# Minibinder substitutions against lymphocyte antigen 86

The target is lymphocyte antigen 86 from Cercopithecidae: MKGFTAALFLGTLIFPSCSGGSGGRAWPTHTVCSDSGLEVLYQSCDPLQDFGFSIEKCSKQLKSNINIRFGIILREDIKELFLDLALMSQGSSVLNFSYPICEVALPKFSFCGRRKGEQIYYAGPVNNPEFTIPQGKYQVLLELYTEKRSTVACANATIMCS

The starting binder is: GSYDYEKYKPYFSPEEFEEYKEMNRLAEEAMKLENPAEKFAVLLLAPLFSRFKPFEAEDSDDGLEFLKFIISQIRKALKNQ

Backbone model:
């Protein structure tokens, strides 16, 4: 009982400003596109930073090699970096994986090894085929984080295709 | 099929290109699925992450490793029909 009571009291003290002072501010929900039967929204789930993402042309009838743009700013050096991705529909996970993107001795990608204060930025095509997106509503959760479990980027996206 | 795989060949090593073709074969199978979310995962999300054009791999072996991993995730999704 003593530890439980103390934990509740500490929890109350730790969160007074979170529950009352700072307000529950979330990053804005951004509209990536809302044309031609495709609506794509995203929101940063990283408490420390928002980020930009855009798609050059939105249509449920996707052209091949669509152009995208995104950027984030690093708050620490990239040594190890992990990607968690989940696709969800109707409350169920359809695809869920974790992958080590950067490893200490193996700079797999050009952005591995970048330092605090630098940007990871891309503007250009992705390798997609021509393809009609199926009707439905999908959620994508994506997080990049370090070996210390520090978030580098976090996105919660909603894709609605009619 | 209706996709010209050959235009992508210069971006892959020979082993990567064979895995890329396998990914697209699995995508053709996915066109027959009843579940729209599984189709979305296989036909859109997996191709978007499998090549990493926004994050170009430093060499073909690293690119191949990630491509094989993505293909394994596609196979899991199809198996859970």
């Amino acid at each position: 009982m003593k530890g439980f009571t103390a934990a509740l009291f500490l929890g109350t003290l730790i969160f007074p400003s979170c529950s009352g002072g700072s307000g529950g501010r979330a990053w804005p929900t951004h509209t990536v596109c809302s044309d031609s039967g495709l609506e794509v929204l995203y929101q940063s789930c990283d408490p420390l930073q928002d980020f930009g993402f855009s798609i050059e042309k939105c249509s449920k009838q996707l052209k091949s090699n669509i152009n995208i743009r995104f950027g984030i700013i690093l708050r620490e050096d990239i040594k190890e970096l992990f990607l968690d991705l989940a696709l969800m529909s109707q409350g169920s996970s359809v695809l869920n994986f974790s992958y080590p993107i950067c490893e200490v001795a193996l700079p797999k990608f050009s952005f591995c090894g970048r330092r605090k204060g630098e940007q990871i930025y891309y503007a250009g095509p992705v390798n997609n085929p021509e393809f009609t997106i199926p009707q439905g509503k999908y959620q994508v959760l994506l997080e990049l984080y370090t070996e210390k479990r520090s978030t580098v980027a976090c996105a919660n996206a909603t894709i609605m295709c009619s | 099929g209706s996709y010209d795989y050959e235009k992508y060949k210069p971006y892959f090593s020979p082993e990567e290109f064979e895995e890329y073709k396998e990914m697209n074969r699995l995508a053709e199978e996915a066109m027959k699925l009843e579940n729209p979310a599984e189709k979305f995962a296989v036909l859109l999300l997996a191709p978007l992450f499998s090549r990493f054009k926004p994050f170009e791999a430093e060499d073909s072996d690293d690119g191949l490793e990630f491509l094989k991993f993505i293909i394994s995730q596609i196979r899991k999704a199809l198996k859970n029909q």

All structures and outcomes here are computed rather than measured, and real binding may differ.

## Mutant 1

What happens when the binder takes F to Y at position 12 and Q to A at position 73?

Result: The mutant scores below the start, which remains the working design. Binder F12 has no stable target contact, while Q73 lies against target F97. Alanine may lose that contact, but the mutant cannot be placed reliably, and either substitution could be responsible.

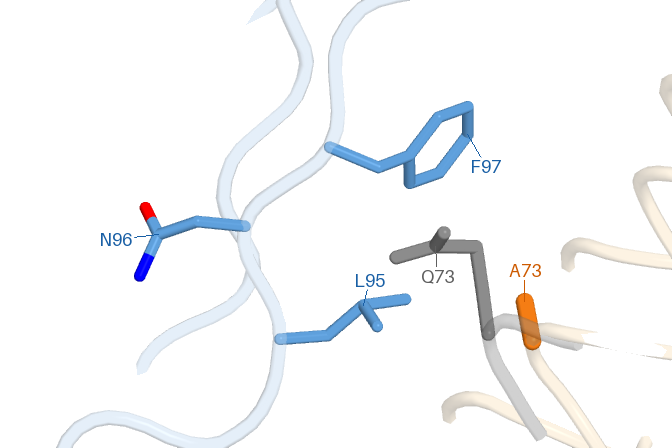
Q to A at position 73, with the old side chain gray, the new one orange, and target L95, N96 and F97 blue. Throughout, dashed lines are the polar contacts of just the one model drawn; the text counts only contacts that most of the models share.

## Mutant 2

What about A to R at position 41 with F to G at position 55?

Result: The pair underperforms in silico. In binder helix 3, A41 originally meets target L95, and F55 meets target F70 and F111. Adding charge or removing a ring could disrupt these hydrophobic contacts, though the mutant's placement is uncertain.

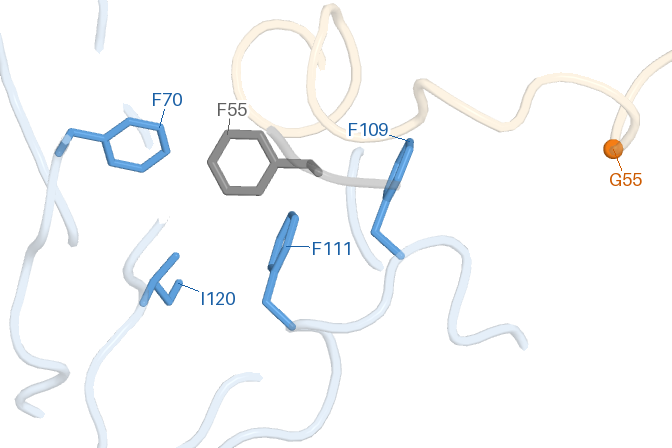
F to G at position 55, overlaid on the earlier pose, with target F70, F109, F111 and I120.

## Mutant 3

How does F to R at position 40 fare?

Result: The predicted effect is strongly negative. Binder F40, in helix 3, nestles among target L87, I133, Y138 and I159. No dependable pose emerges for arginine, whose charge probably suits this hydrophobic pocket poorly.

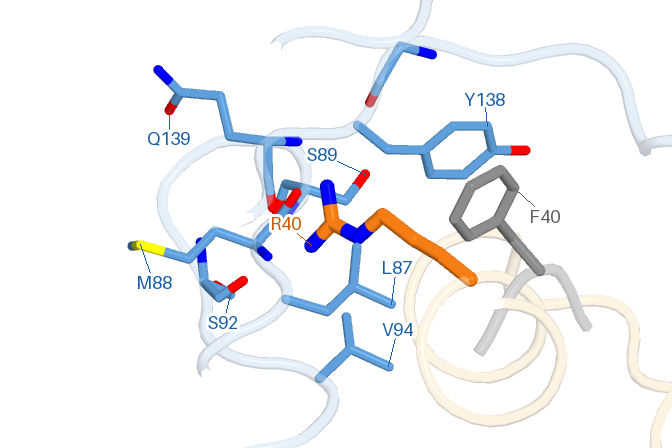
F to R at position 40, overlaid on the earlier pose, with target L87, V94 and Y138.

## Mutant 4

Does E to S at position 58 matter?

Result: It scores about level and is not kept. Binder loop residue E58 lies along target P107 through S110, hydrogen bonding to the backbone. Serine holds no lasting contact there, which suggests that those interactions are dispensable.

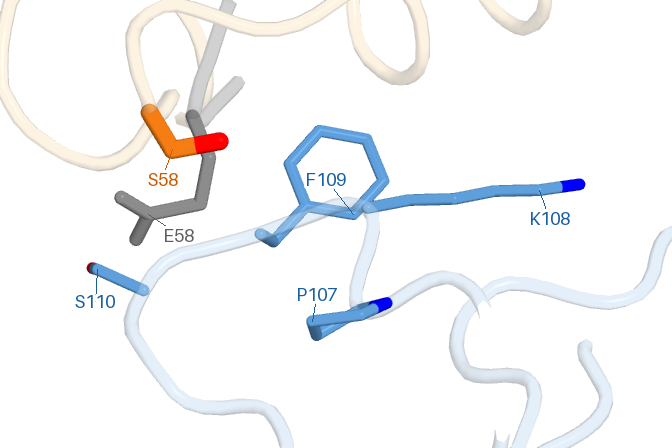
E to S at position 58, with target P107 through S110.

## Mutant 5

What follows from F to S at position 55 and F to L at position 69?

Result: This mutant scores below the working design. Binder F55 originally meets target F70 and F111, while F69, in helix 4, meets target F97 and Y99. Lost aromatic packing is a plausible cause, but there is no trustworthy pose to check.

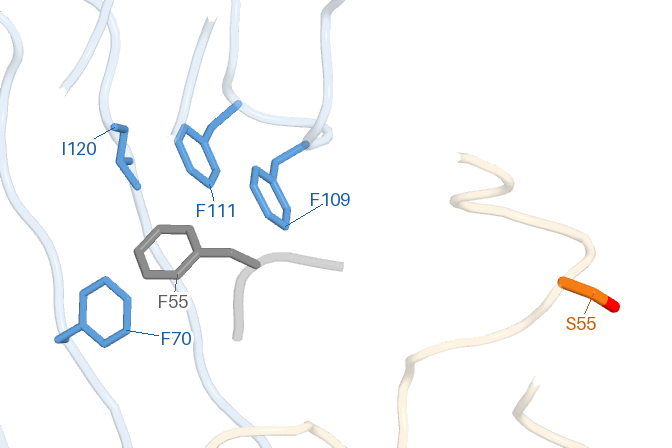
F to S at position 55, overlaid on the earlier pose, with target F70 and F111.

## Mutant 6

What does P to Q at position 47 do?

Result: It far outperforms the start in silico and becomes the working design. Proline only grazes target N127 and P129, whereas glutamine rests against target L62 and N128. Binder N24, A27 and L43 also gain contacts, with target P129, F131 and I133 respectively. Proline cannot donate a backbone hydrogen bond, so removing it may let helix 3 settle better.

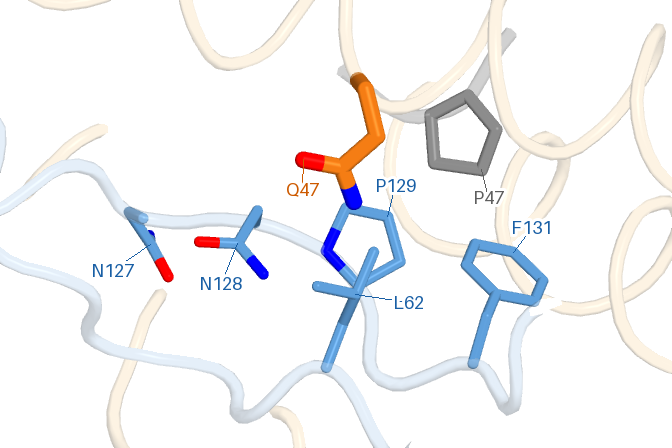
P to Q at position 47, with target L62, N127, N128 and P129.

## Mutant 7

What about F to L at position 69 alone?

Result: It scores far below the working design. Leucine still touches target F97 and Y99, so the local contacts do not explain the drop. A flat ring may fit these aromatics better, and contacts elsewhere disappear, including binder Q47 with target L62.

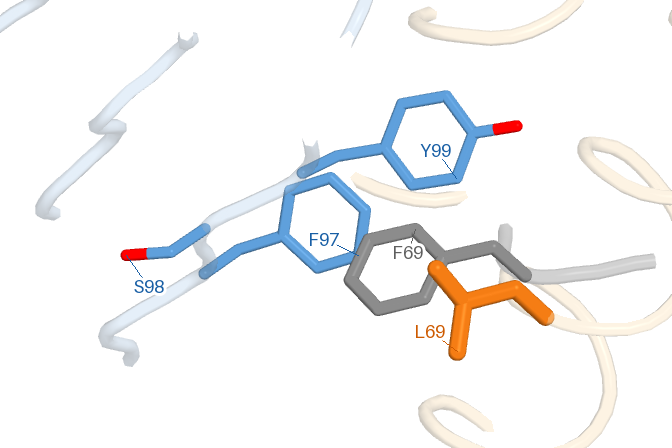
F to L at position 69, with target F97, S98 and Y99.

## Mutant 8

How does S to F at position 50 compare?

Result: The predicted effect is neutral, and serine stays. This helix 3 position trades a hydrogen bond to the backbone of target N127 for broader packing along N127 through P129. Binder helix 2 loses contacts with target P129 and F131, perhaps cancelling any gain.

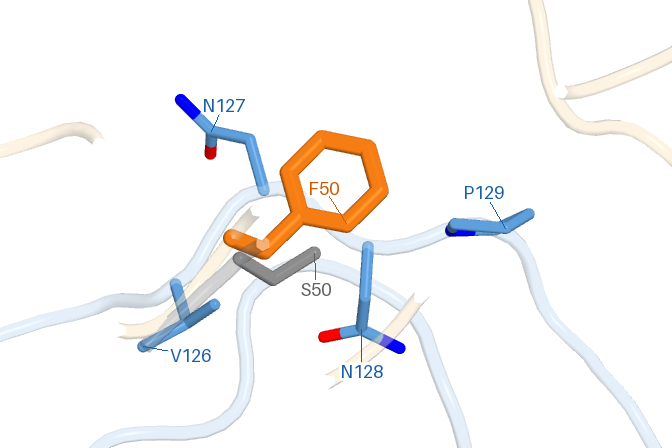
S to F at position 50, with target V126 through P129.

## Mutant 9

What comes of E to I at position 38 with D to G at position 62?

Result: The pair scores above the working design, and both carry forward. Binder position 38 only brushes target V94, before and after. In helix 4, glycine gives up most of aspartate's contact with target L106 and K108, while nearby binder S60 gains a hydrogen bond to the backbone of target P107. Glycine may let the adjoining loop adjust, but neither substitution is tested alone.

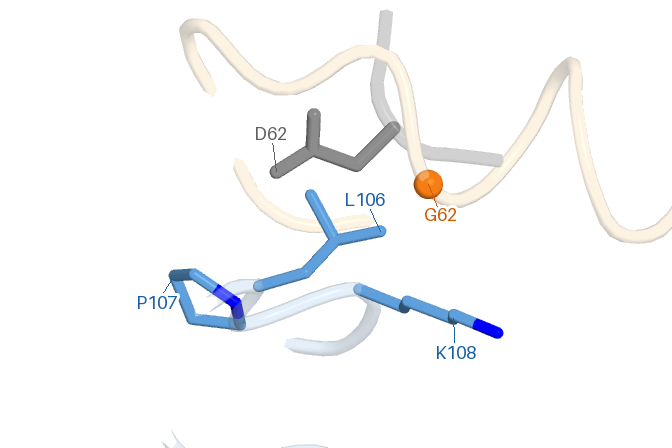
D to G at position 62, with target L106, P107 and K108.

## Mutant 10

What if L to Q at position 48, A to S at position 57 and Q to M at position 73 come together?

Result: They make little difference in silico and are not kept. Binder Q48 retains target L85 but loses L83 and F97. Binder S57 adds a hydrogen bond to the backbone of target P107, and M73 still meets target F97. Gains and losses may balance.

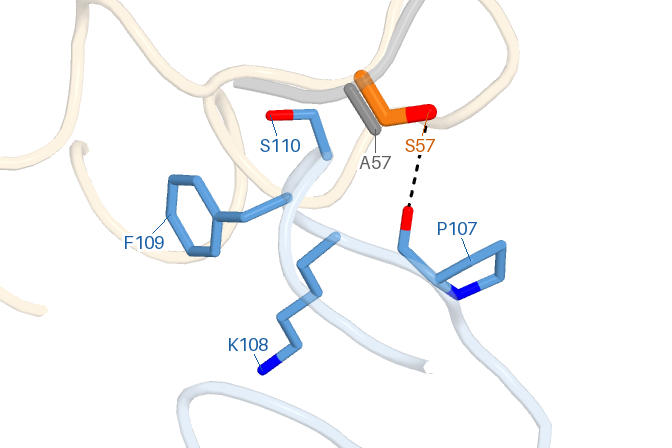
A to S at position 57, with target P107 through S110.

## Mutant 11

How do F to H at position 55 and F to I at position 66 fare?

Result: The mutant underperforms badly in silico, and its pose shifts. Binder F55 sits among target F109, F111, I120, Y121 and Y122, where the more polar histidine finds no consistent contact. Binder I66 loses target I101 and the backbone hydrogen bond to target Y99. Either lost phenyl ring could contribute.

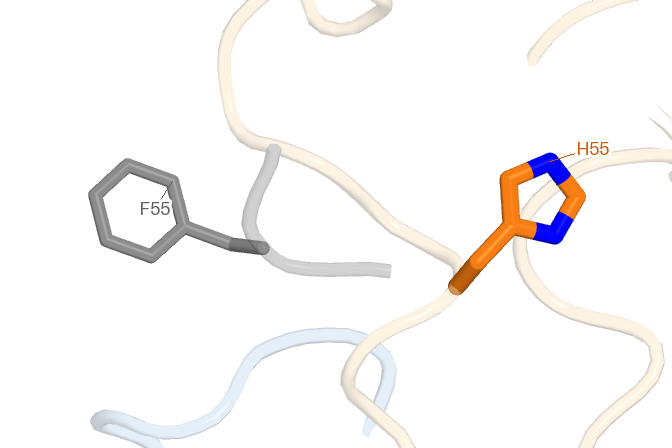
F to H at position 55, with the old binder overlaid on the new pose and no target residue near enough to draw.

## Mutant 12

What is the effect of Y to F at position 3, F to M at position 40 and R to I at position 51?

Result: The predicted effect is positive, and all three join the working design. Binder F3 loses a hydrogen bond to target N128 but reaches target S64. Binder M40 keeps target L87, P134 and Y138 while losing I133 and I159. At binder position 51, isoleucine extends contact from target I68 to F70 and V126. That nonpolar patch plausibly prefers it to arginine, though the credit cannot be divided.

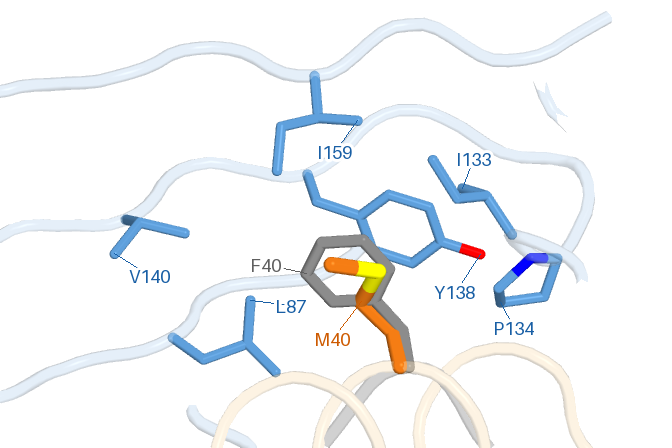
F to M at position 40, with target L87, I133, P134, Y138 and I159.

## Mutant 13

Does A to V at position 37 change anything?

Result: It roughly ties with the working design, so alanine stays. Valine, in helix 3, keeps target V94 and adds S89, but the extra contact apparently counts for little.

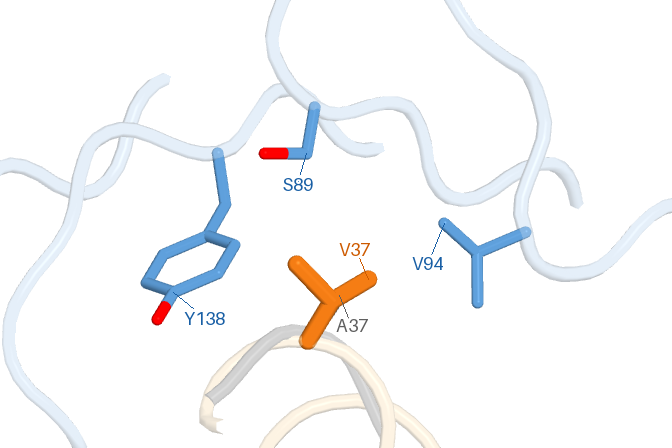
A to V at position 37, with target S89, V94 and Y138.

## Mutant 14

What about Y to T at position 5, F to E at position 55 and F to L at position 66?

Result: Together they score below the working design. Binder T5 loses a faint contact with target P129, and L66 loses target I101. Binder E55 merely skims target S110, leaving the aromatic cluster. Its charge is probably unwelcome there, although the other substitutions may share the cost.

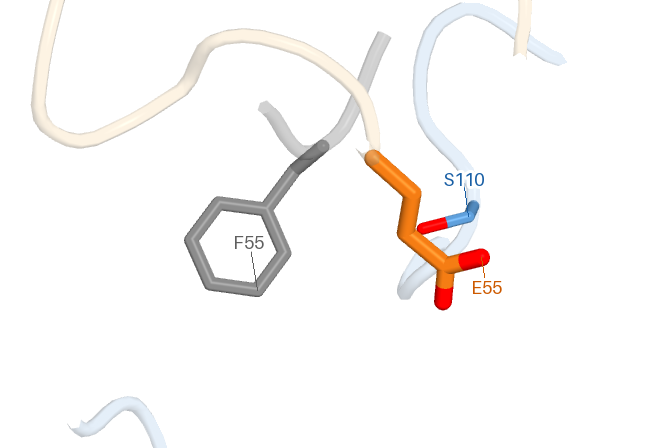
F to E at position 55, with target S110 and the old binder overlaid on the new pose.

## Mutant 15

Where do Y to M at position 8 and Q to R at position 47 lead?

Result: The prediction is essentially unchanged, and neither is kept. Binder M8, in helix 1, loses a hydrogen bond to target N65. Binder Q47 touches the target only lightly in the working design, while arginine meets target L62 and N128 and hydrogen bonds to the P129 backbone. This tolerance suggests that removing proline matters more than having glutamine.

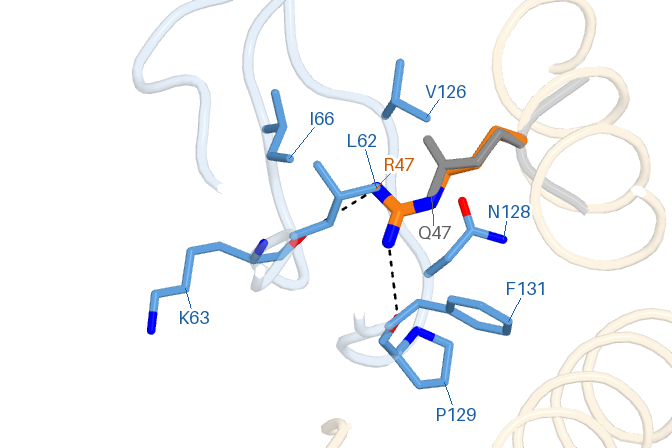
Q to R at position 47, with target L62, N128 and P129.

## Mutant 16

What happens with Y to H at position 5, M to L at position 40 and F to W at position 55?

Result: The combination underperforms in silico. Binder H5 has no persistent contact, and L40 loses target P134. Binder W55 stays in the aromatic cluster but loses target Y121 and a hydrogen bond to target S110. Shape may matter as well as hydrophobicity, though no substitution is isolated.

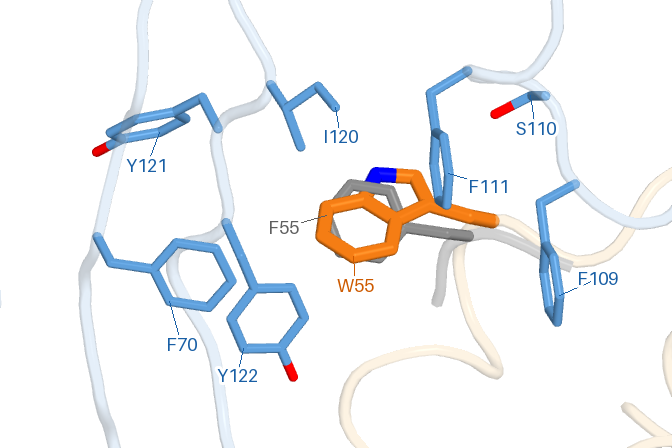
F to W at position 55, with target F70, F109, F111, Y121 and Y122.

## What the predictions favor

The best design overall is mutant 12, which scores far above the start and has a confidently predicted interface: GSFDYEKYKPYFSPEEFEEYKEMNRLAEEAMKLENPAIKMAVLLLAQLFSIFKPFEAEDSDGGLEFLKFIISQIRKALKNQ

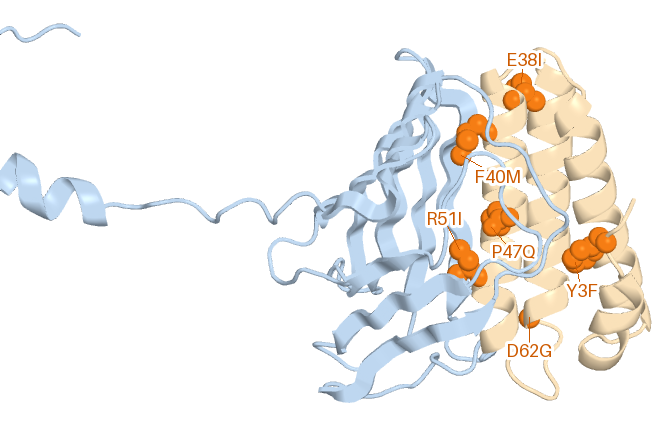
The final complex, with the target pale blue, the binder pale orange, and side chains that differ from the start as orange spheres.

This binder carries forward F3, I38, M40, Q47, I51 and G62, of which only Q47 is tested alone.

The predictions favor a hydrophobic binder face edged by hydrogen bonds to target N65, N127 and N128. Single substitutions support phenylalanine at binder position 69, against target F97 and Y99, and a nonpolar side chain at position 40, against target L87 and Y138. They also support a helix-compatible residue such as glutamine at position 47.

With less certainty, combined substitutions favor binder F55 in the cluster around target F111, binder F66 against target Y99 and I101, and binder I51 beside target I68 and F70. The predictions argue against proline at binder position 47, arginine at 40 and leucine at 69, and every mutant that replaces F55 underperforms in silico.